The target is a helix-turn-helix transcriptional regulator from Ferrimonas.

Target sequence: MAAPLTGLVNQQLIDDFSSRLAEFGLGRFYYTLLPNLFQKEKTLMDCDRSLDWKRFFNLKRMRYAVASDEDILRYREEYLQRFAHTDGNFRQGGFKPQWELLPCVWHDDGIPSRRLAGFRKLKQRHGFETRLVFYHVMPGREDIVGLCMLFSDKPADELETMLASSRQELAELIQAYSETFNALTFRSINPLANFGVLSPTCIQILAQVAEGFSSEEIGQQLFMTERGVNYHLDRARQILAARNRTNLVSKAYQQGVL

Starting nanobody, numbered sequentially along the chain: QVQLQESGGGLVQAGGSLRLSCAASGSIRRIDYAGWYRQAPGKQREFVAISTPRRILDAGSVKGRFTISRDNAKNTVYLQMNSLEPEDTAVYYCNVAVSGTNYWGQGTQVTVSA

Folding the sequences together gives this model.
């Protein structure tokens, strides 16, 4: 389901990142942005109160990622379907990341023992042995985190040895490339757009409202009824907590959807 | 809209220096990202130097010889190129991001003679 971004990030930049990662025993990766749900002691009211991420957000709906190769995204799809919900590495509610200890290895012992053989076969099919994770809070948008998953054919203990001496250097490298990906691709990997919180149709409608078209005109252009157009606009107003169309357009720009 | 104009390219002898400029004009509140890319004949475009609000990245092929900088008051991005080599011969492109939108310049030719 998720695809590599095409034409938005230069392949040479991706290859350069992979080449630098190779100096640390890595090389394959995918990168995306997520809503920042790592807050401890916060209720649902302490997340972005204008957005109910719990109701609208679904990791399986990711459309695009910056990726070293398409196959690693096929791994991600199967992992989310079959293993993520029982993997102890994956989302542990009620804790904040130990940011100074990132990147960190996702050890296989997070997978329940009865599922471990299947998970190892999944890794073999996709040609890697070990996973690392890196998160950072997006500068200027504390409601968004960048997620970089990294992959190696090296065993976990070898990568732990590398991290013992090189964790900070690797973290700085990943952060620098992540910030570059953010700057180049934010319109595409913005969680509002990239996870279908605002559908592609909804974003098209918002763009036309910003150009001054009426719901009737938009419906003619997009081959849908005026009522269908208004349904998308009403949902967008709820999602972005907008009072009217002018405010809706303003909030769409503020959130980087437009 | 934002328009980008590169300048400062030209012919230079090996070991010499050039300073490229990229002036951004139009509706600009703040440049969030600036980058220099290059494309030699028969090769793919490659990044040379990138500046974000918090980080500078240099490509391995030019590490230590090229420095990106910017003058936010003038909305201008620079690339200082020192110790130039014939392999640096390429068209150099400016790239900036403004309010989430990427803009590219038309390119300026740099030719380094032996």

All structures and effects described here are model predictions, and none has been checked by experiment.

## Step 1: R54->E and L57->N

The starting nanobody is the first template, the best design so far on which edits are made. In its CDR2, R54->E replaces a salt bridge partner of target E179, and L57->N replaces a leucine lying against target A176 and Y177. Predicted binding is greatly reduced, and the variant cannot be placed reliably. Charge repulsion from E179 and lost hydrophobic contact are both plausible causes.

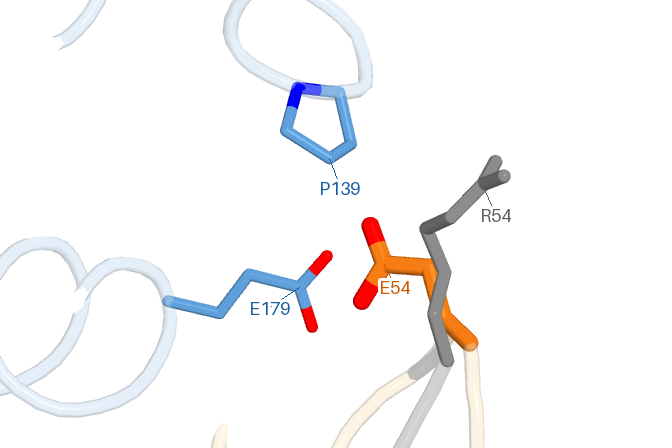
R54->E laid onto the template's pose near target P139 and E179, with the old side chain gray, the new one orange and target residues blue. These views use one predicted model apiece and draw its polar contacts as dashes; the description keeps to bonds found in a majority of the models.

## Step 2: D58->N

Binder D58, in CDR2, hydrogen bonds through its backbone to target R20. With D58->N, predicted binding is sharply reduced, and no dependable pose emerges. Asparagine could make the same backbone bond, so that contact does not explain the loss. The aspartate's charge may matter.

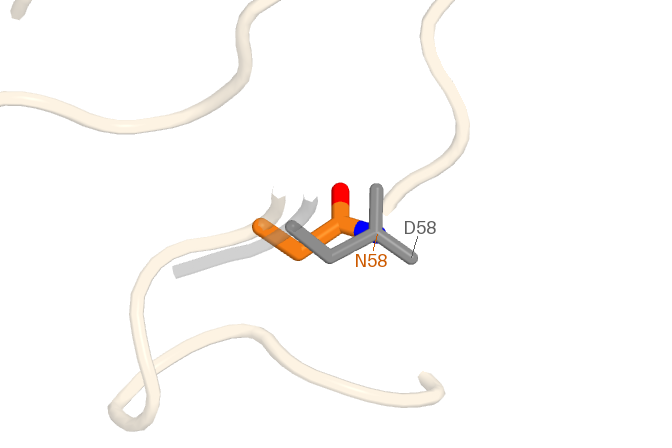
D58->N, with no target residue close enough to be drawn.

## Step 3: T52->R

T52->R changes a small CDR2 residue that hydrogen bonds to target E179. Predicted binding is reduced, and the pose becomes uncertain. Arginine could in principle pair with the glutamate, but it may be too long for this site.

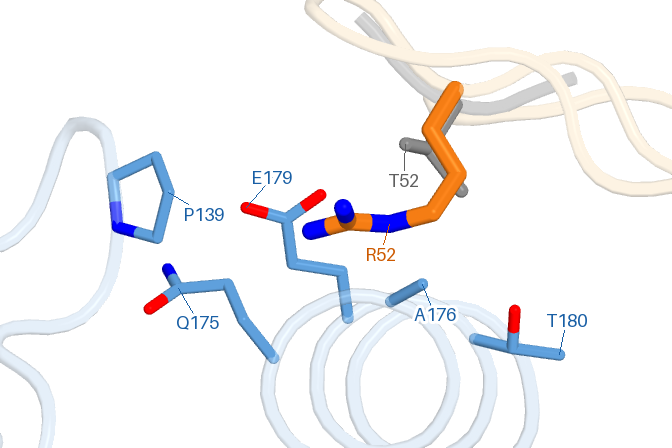
T52->R laid onto the template's pose, near target A176, E179 and T180.

## Step 4: L57->E and D58->E

L57->E puts a charge where the binder meets target A176 and Y177, while D58->E lengthens the residue bonded to target R20. The pair leaves predicted binding greatly reduced, with no trustworthy pose. A carboxylate probably suits that largely nonpolar patch poorly, though either edit could be responsible.

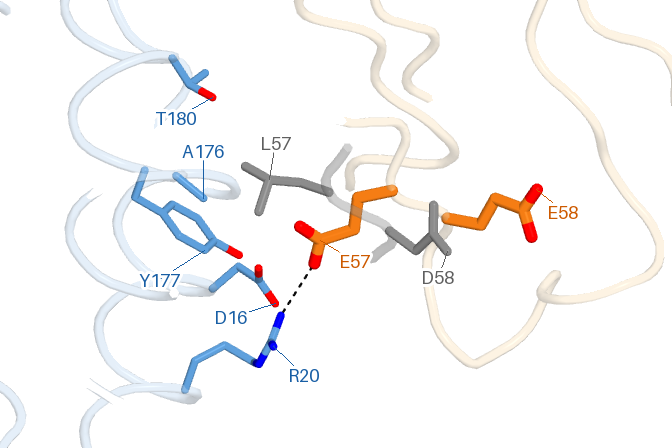
L57->E and D58->E, with target D16, R20, A176 and Y177.

## Step 5: D58->I

D58->I places a branched hydrophobic residue at the backbone contact with target R20. Predicted binding is reduced, and the binder's placement is unclear. Both single replacements of D58 lose ground, which suggests that aspartate contributes through its charge or by shaping the loop.

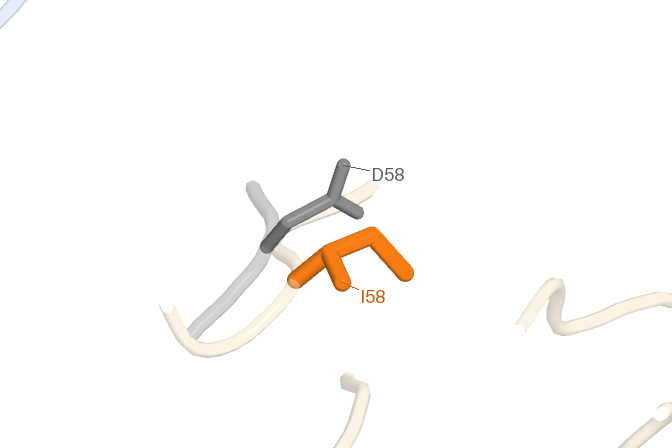
D58->I, with no target residue near enough to show.

## Step 6: L57->P and D58->I

Here D58->I, at the contact with target R20, is joined by L57->P, which removes the leucine resting on target A176 and Y177. Predicted binding is greatly reduced, without a reliable pose. The loss exceeds that from D58->I alone, perhaps because proline constrains the backbone and covers less of the target.

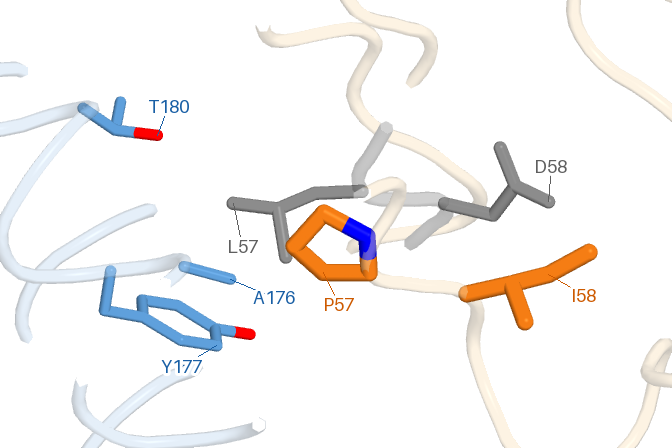
L57->P and D58->I beside target A176, Y177 and T180.

## Step 7: T52->F and R55->T

T52->F removes the hydroxyl available to target E179, and R55->T shortens a CDR2 side chain lying along target Q175 and A176. Together they leave predicted binding much reduced and the pose unresolved. Crowding at 52 and lost contact at 55 could each contribute.

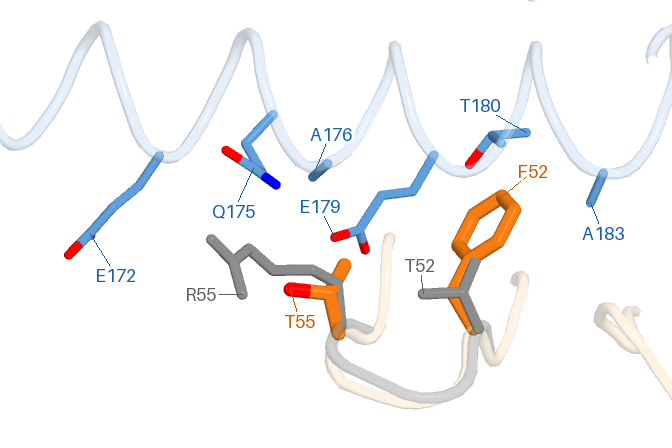
T52->F and R55->T laid onto the template's pose, near target Q175, A176, E179 and T180.

## Step 8: R54->G and L57->H

R54->G removes the side chain paired with target E179, and L57->H sets a polar ring against target A176 and Y177. Predicted binding is reduced, and the model settles on no convincing pose. Losing the salt bridge may be costly, but its effect cannot be separated from that of the histidine.

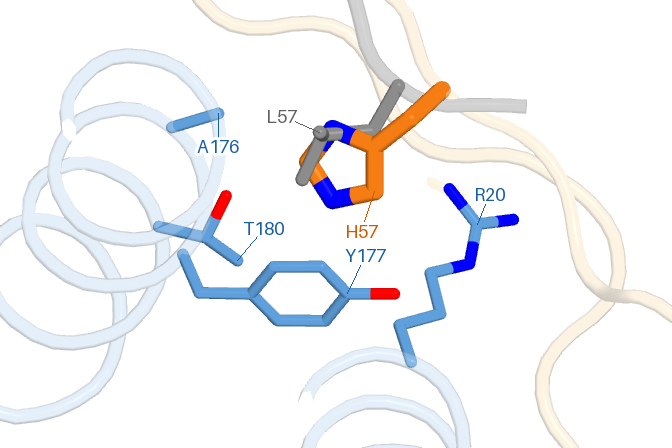
L57->H, with target R20, A176, Y177 and T180.

## Step 9: G100->S and N102->Q

Both edits lie in CDR3. G100->S changes a glycine that only grazes target R187. N102->Q lengthens a residue that rests on target L184 and hydrogen bonds to its backbone. Predicted binding is greatly improved, and the variant becomes the template.

Q102 stays against L184 and bonds to the backbone of target L8, while S100 brushes target A183, L184, F186 and R187. Glutamine's extra reach may help, and serine may steady the loop, but neither edit is tested alone.

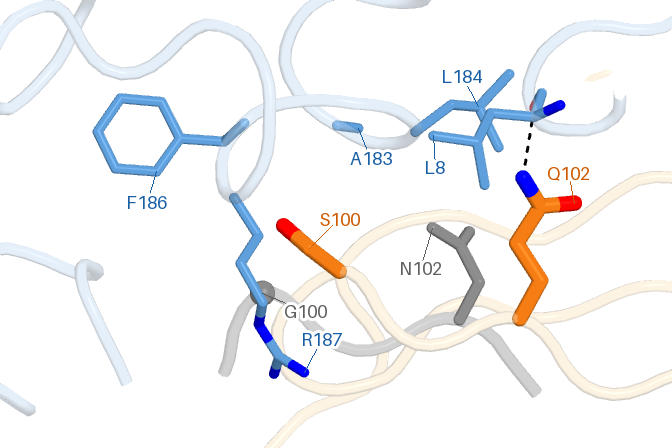
G100->S and N102->Q, with target L8, A183, L184, F186 and R187.

## Step 10: T52->F and S100->R

In this template, binder T52 sits against target T180, and S100 lightly touches target A183, L184, F186 and R187. With T52->F and S100->R, predicted binding is reduced.

The binder adopts a different pose, with F52 against target L13, A176 and Y177, and R100 just reaching target P139, Q175 and E179. One or both larger side chains may not fit the earlier arrangement.

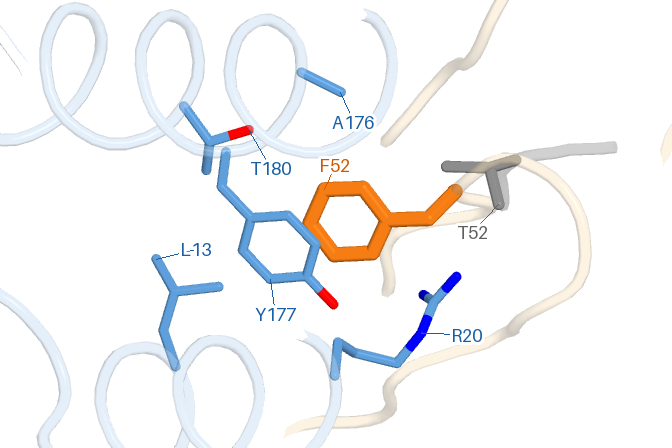
T52->F with the old binder laid onto the new pose, near target L13, A176, Y177 and T180.

## Step 11: T52->Y and N95->E

T52->Y enlarges the residue against target T180, and N95->E adds a charge to a CDR3 position in faint contact with target L184. Predicted binding is strongly reduced, and no credible pose is found. Bulk at 52 would fit the earlier losses, although a charge beside leucine may also be unfavorable.

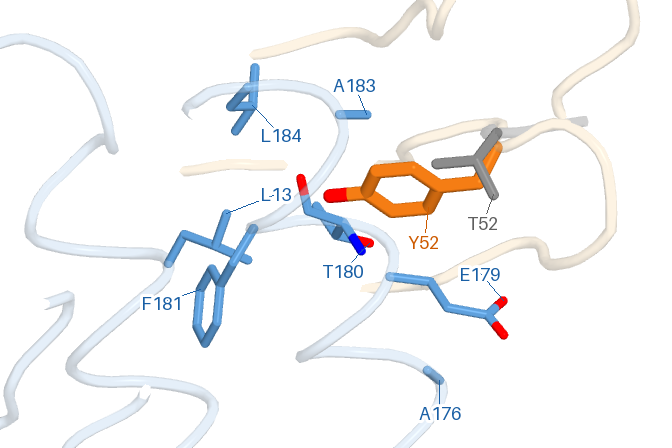
T52->Y laid onto the template's pose, near target L13, E179, T180 and L184.

## Step 12: S100->W

S100->W puts a large aromatic ring where serine only skims target A183, L184, F186 and R187. Predicted binding is improved, and the edit joins the template.

W100 packs against target M138, A183, F186 and R187. The indole probably covers a mostly hydrophobic surface that serine is too small to use.

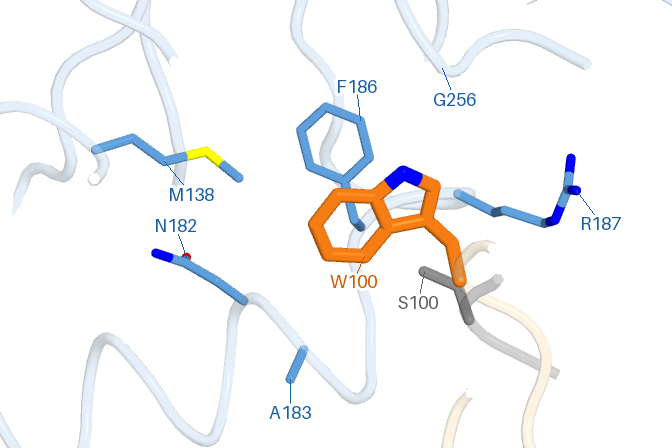
S100->W, with target M138, A183, F186 and R187.

## Step 13: R55->Y and L57->I

Binder R55 now forms salt bridges with target E172 and E179 and rests on A176, while binder L57 contacts target Y177 and T180. With R55->Y and L57->I, predicted binding is improved, and both are carried forward.

Y55 hydrogen bonds to E172 and lies along Q175, A176 and E179, and I57 meets A176 and Y177. Binder T52 regains its hydrogen bond to E179, while binder R54 loses contact with target P139. A closer fit along the helix may outweigh the lost salt bridges, though the credit belongs to the pair.

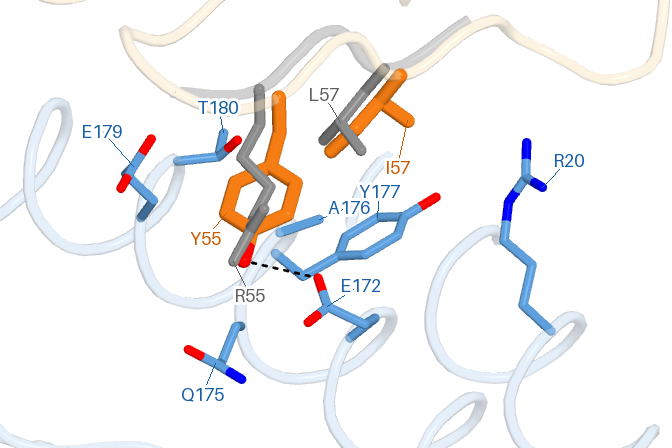
R55->Y and L57->I, with target E172, Q175, A176, Y177 and E179.

## Step 14: T52->H

T52->H replaces the threonine that hydrogen bonds to target E179 and sits against E179 and T180. Predicted binding is reduced.

H52 touches both residues but bonds to T180 instead. Binder R54 loses its backbone bond and packing with E179, and binder Y55 loses its bond to target E172. The larger ring seems to disturb its CDR2 neighbors.

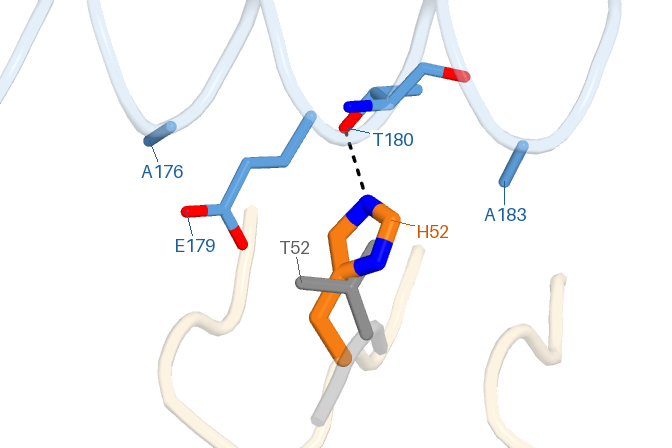
T52->H, with target A176, E179, T180 and A183.

## The resulting design

The best design is the template from step 13, carrying R55->Y, L57->I, G100->W (by way of serine) and N102->Q. Its predicted binding is greatly improved over the start, and its interface is modelled with confidence.

Final sequence: QVQLQESGGGLVQAGGSLRLSCAASGSIRRIDYAGWYRQAPGKQREFVAISTPRYIIDAGSVKGRFTISRDNAKNTVYLQMNSLEPEDTAVYYCNVAVSWTQYWGQGTQVTVSA

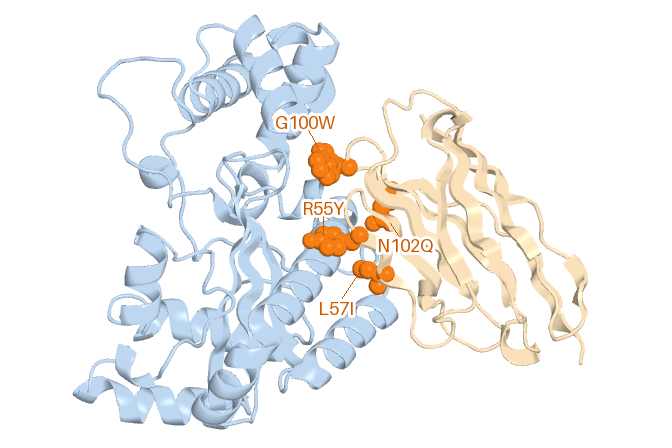
The final complex, with the target pale blue, the binder pale orange and the side chains that differ from the start as orange spheres.

## What the predictions favor

The predictions favor a binder that follows the target's helical surface from E172 to R187. In CDR2, they favor small, polar T52 and positively charged R54 at target E179, tyrosine at 55 reaching target E172, an aliphatic residue at 57 against target A176 and Y177, and aspartate at 58. In CDR3, they favor tryptophan at 100 over target M138, A183 and F186, and glutamine at 102 bonding to the backbones of target L8 and L184.

Several unedited binder residues also carry the modelled interface. Y33 and I50 pack around target T180, S99 and T101 hydrogen bond to target R187, and framework Y37, R45, E46 and F47 meet target N10, Q12, L13 and D16.

The predictions argue against enlarging T52 or replacing D58. They also disfavor losing R54 and putting polar residues or proline at 57, although those edits appear only in combinations.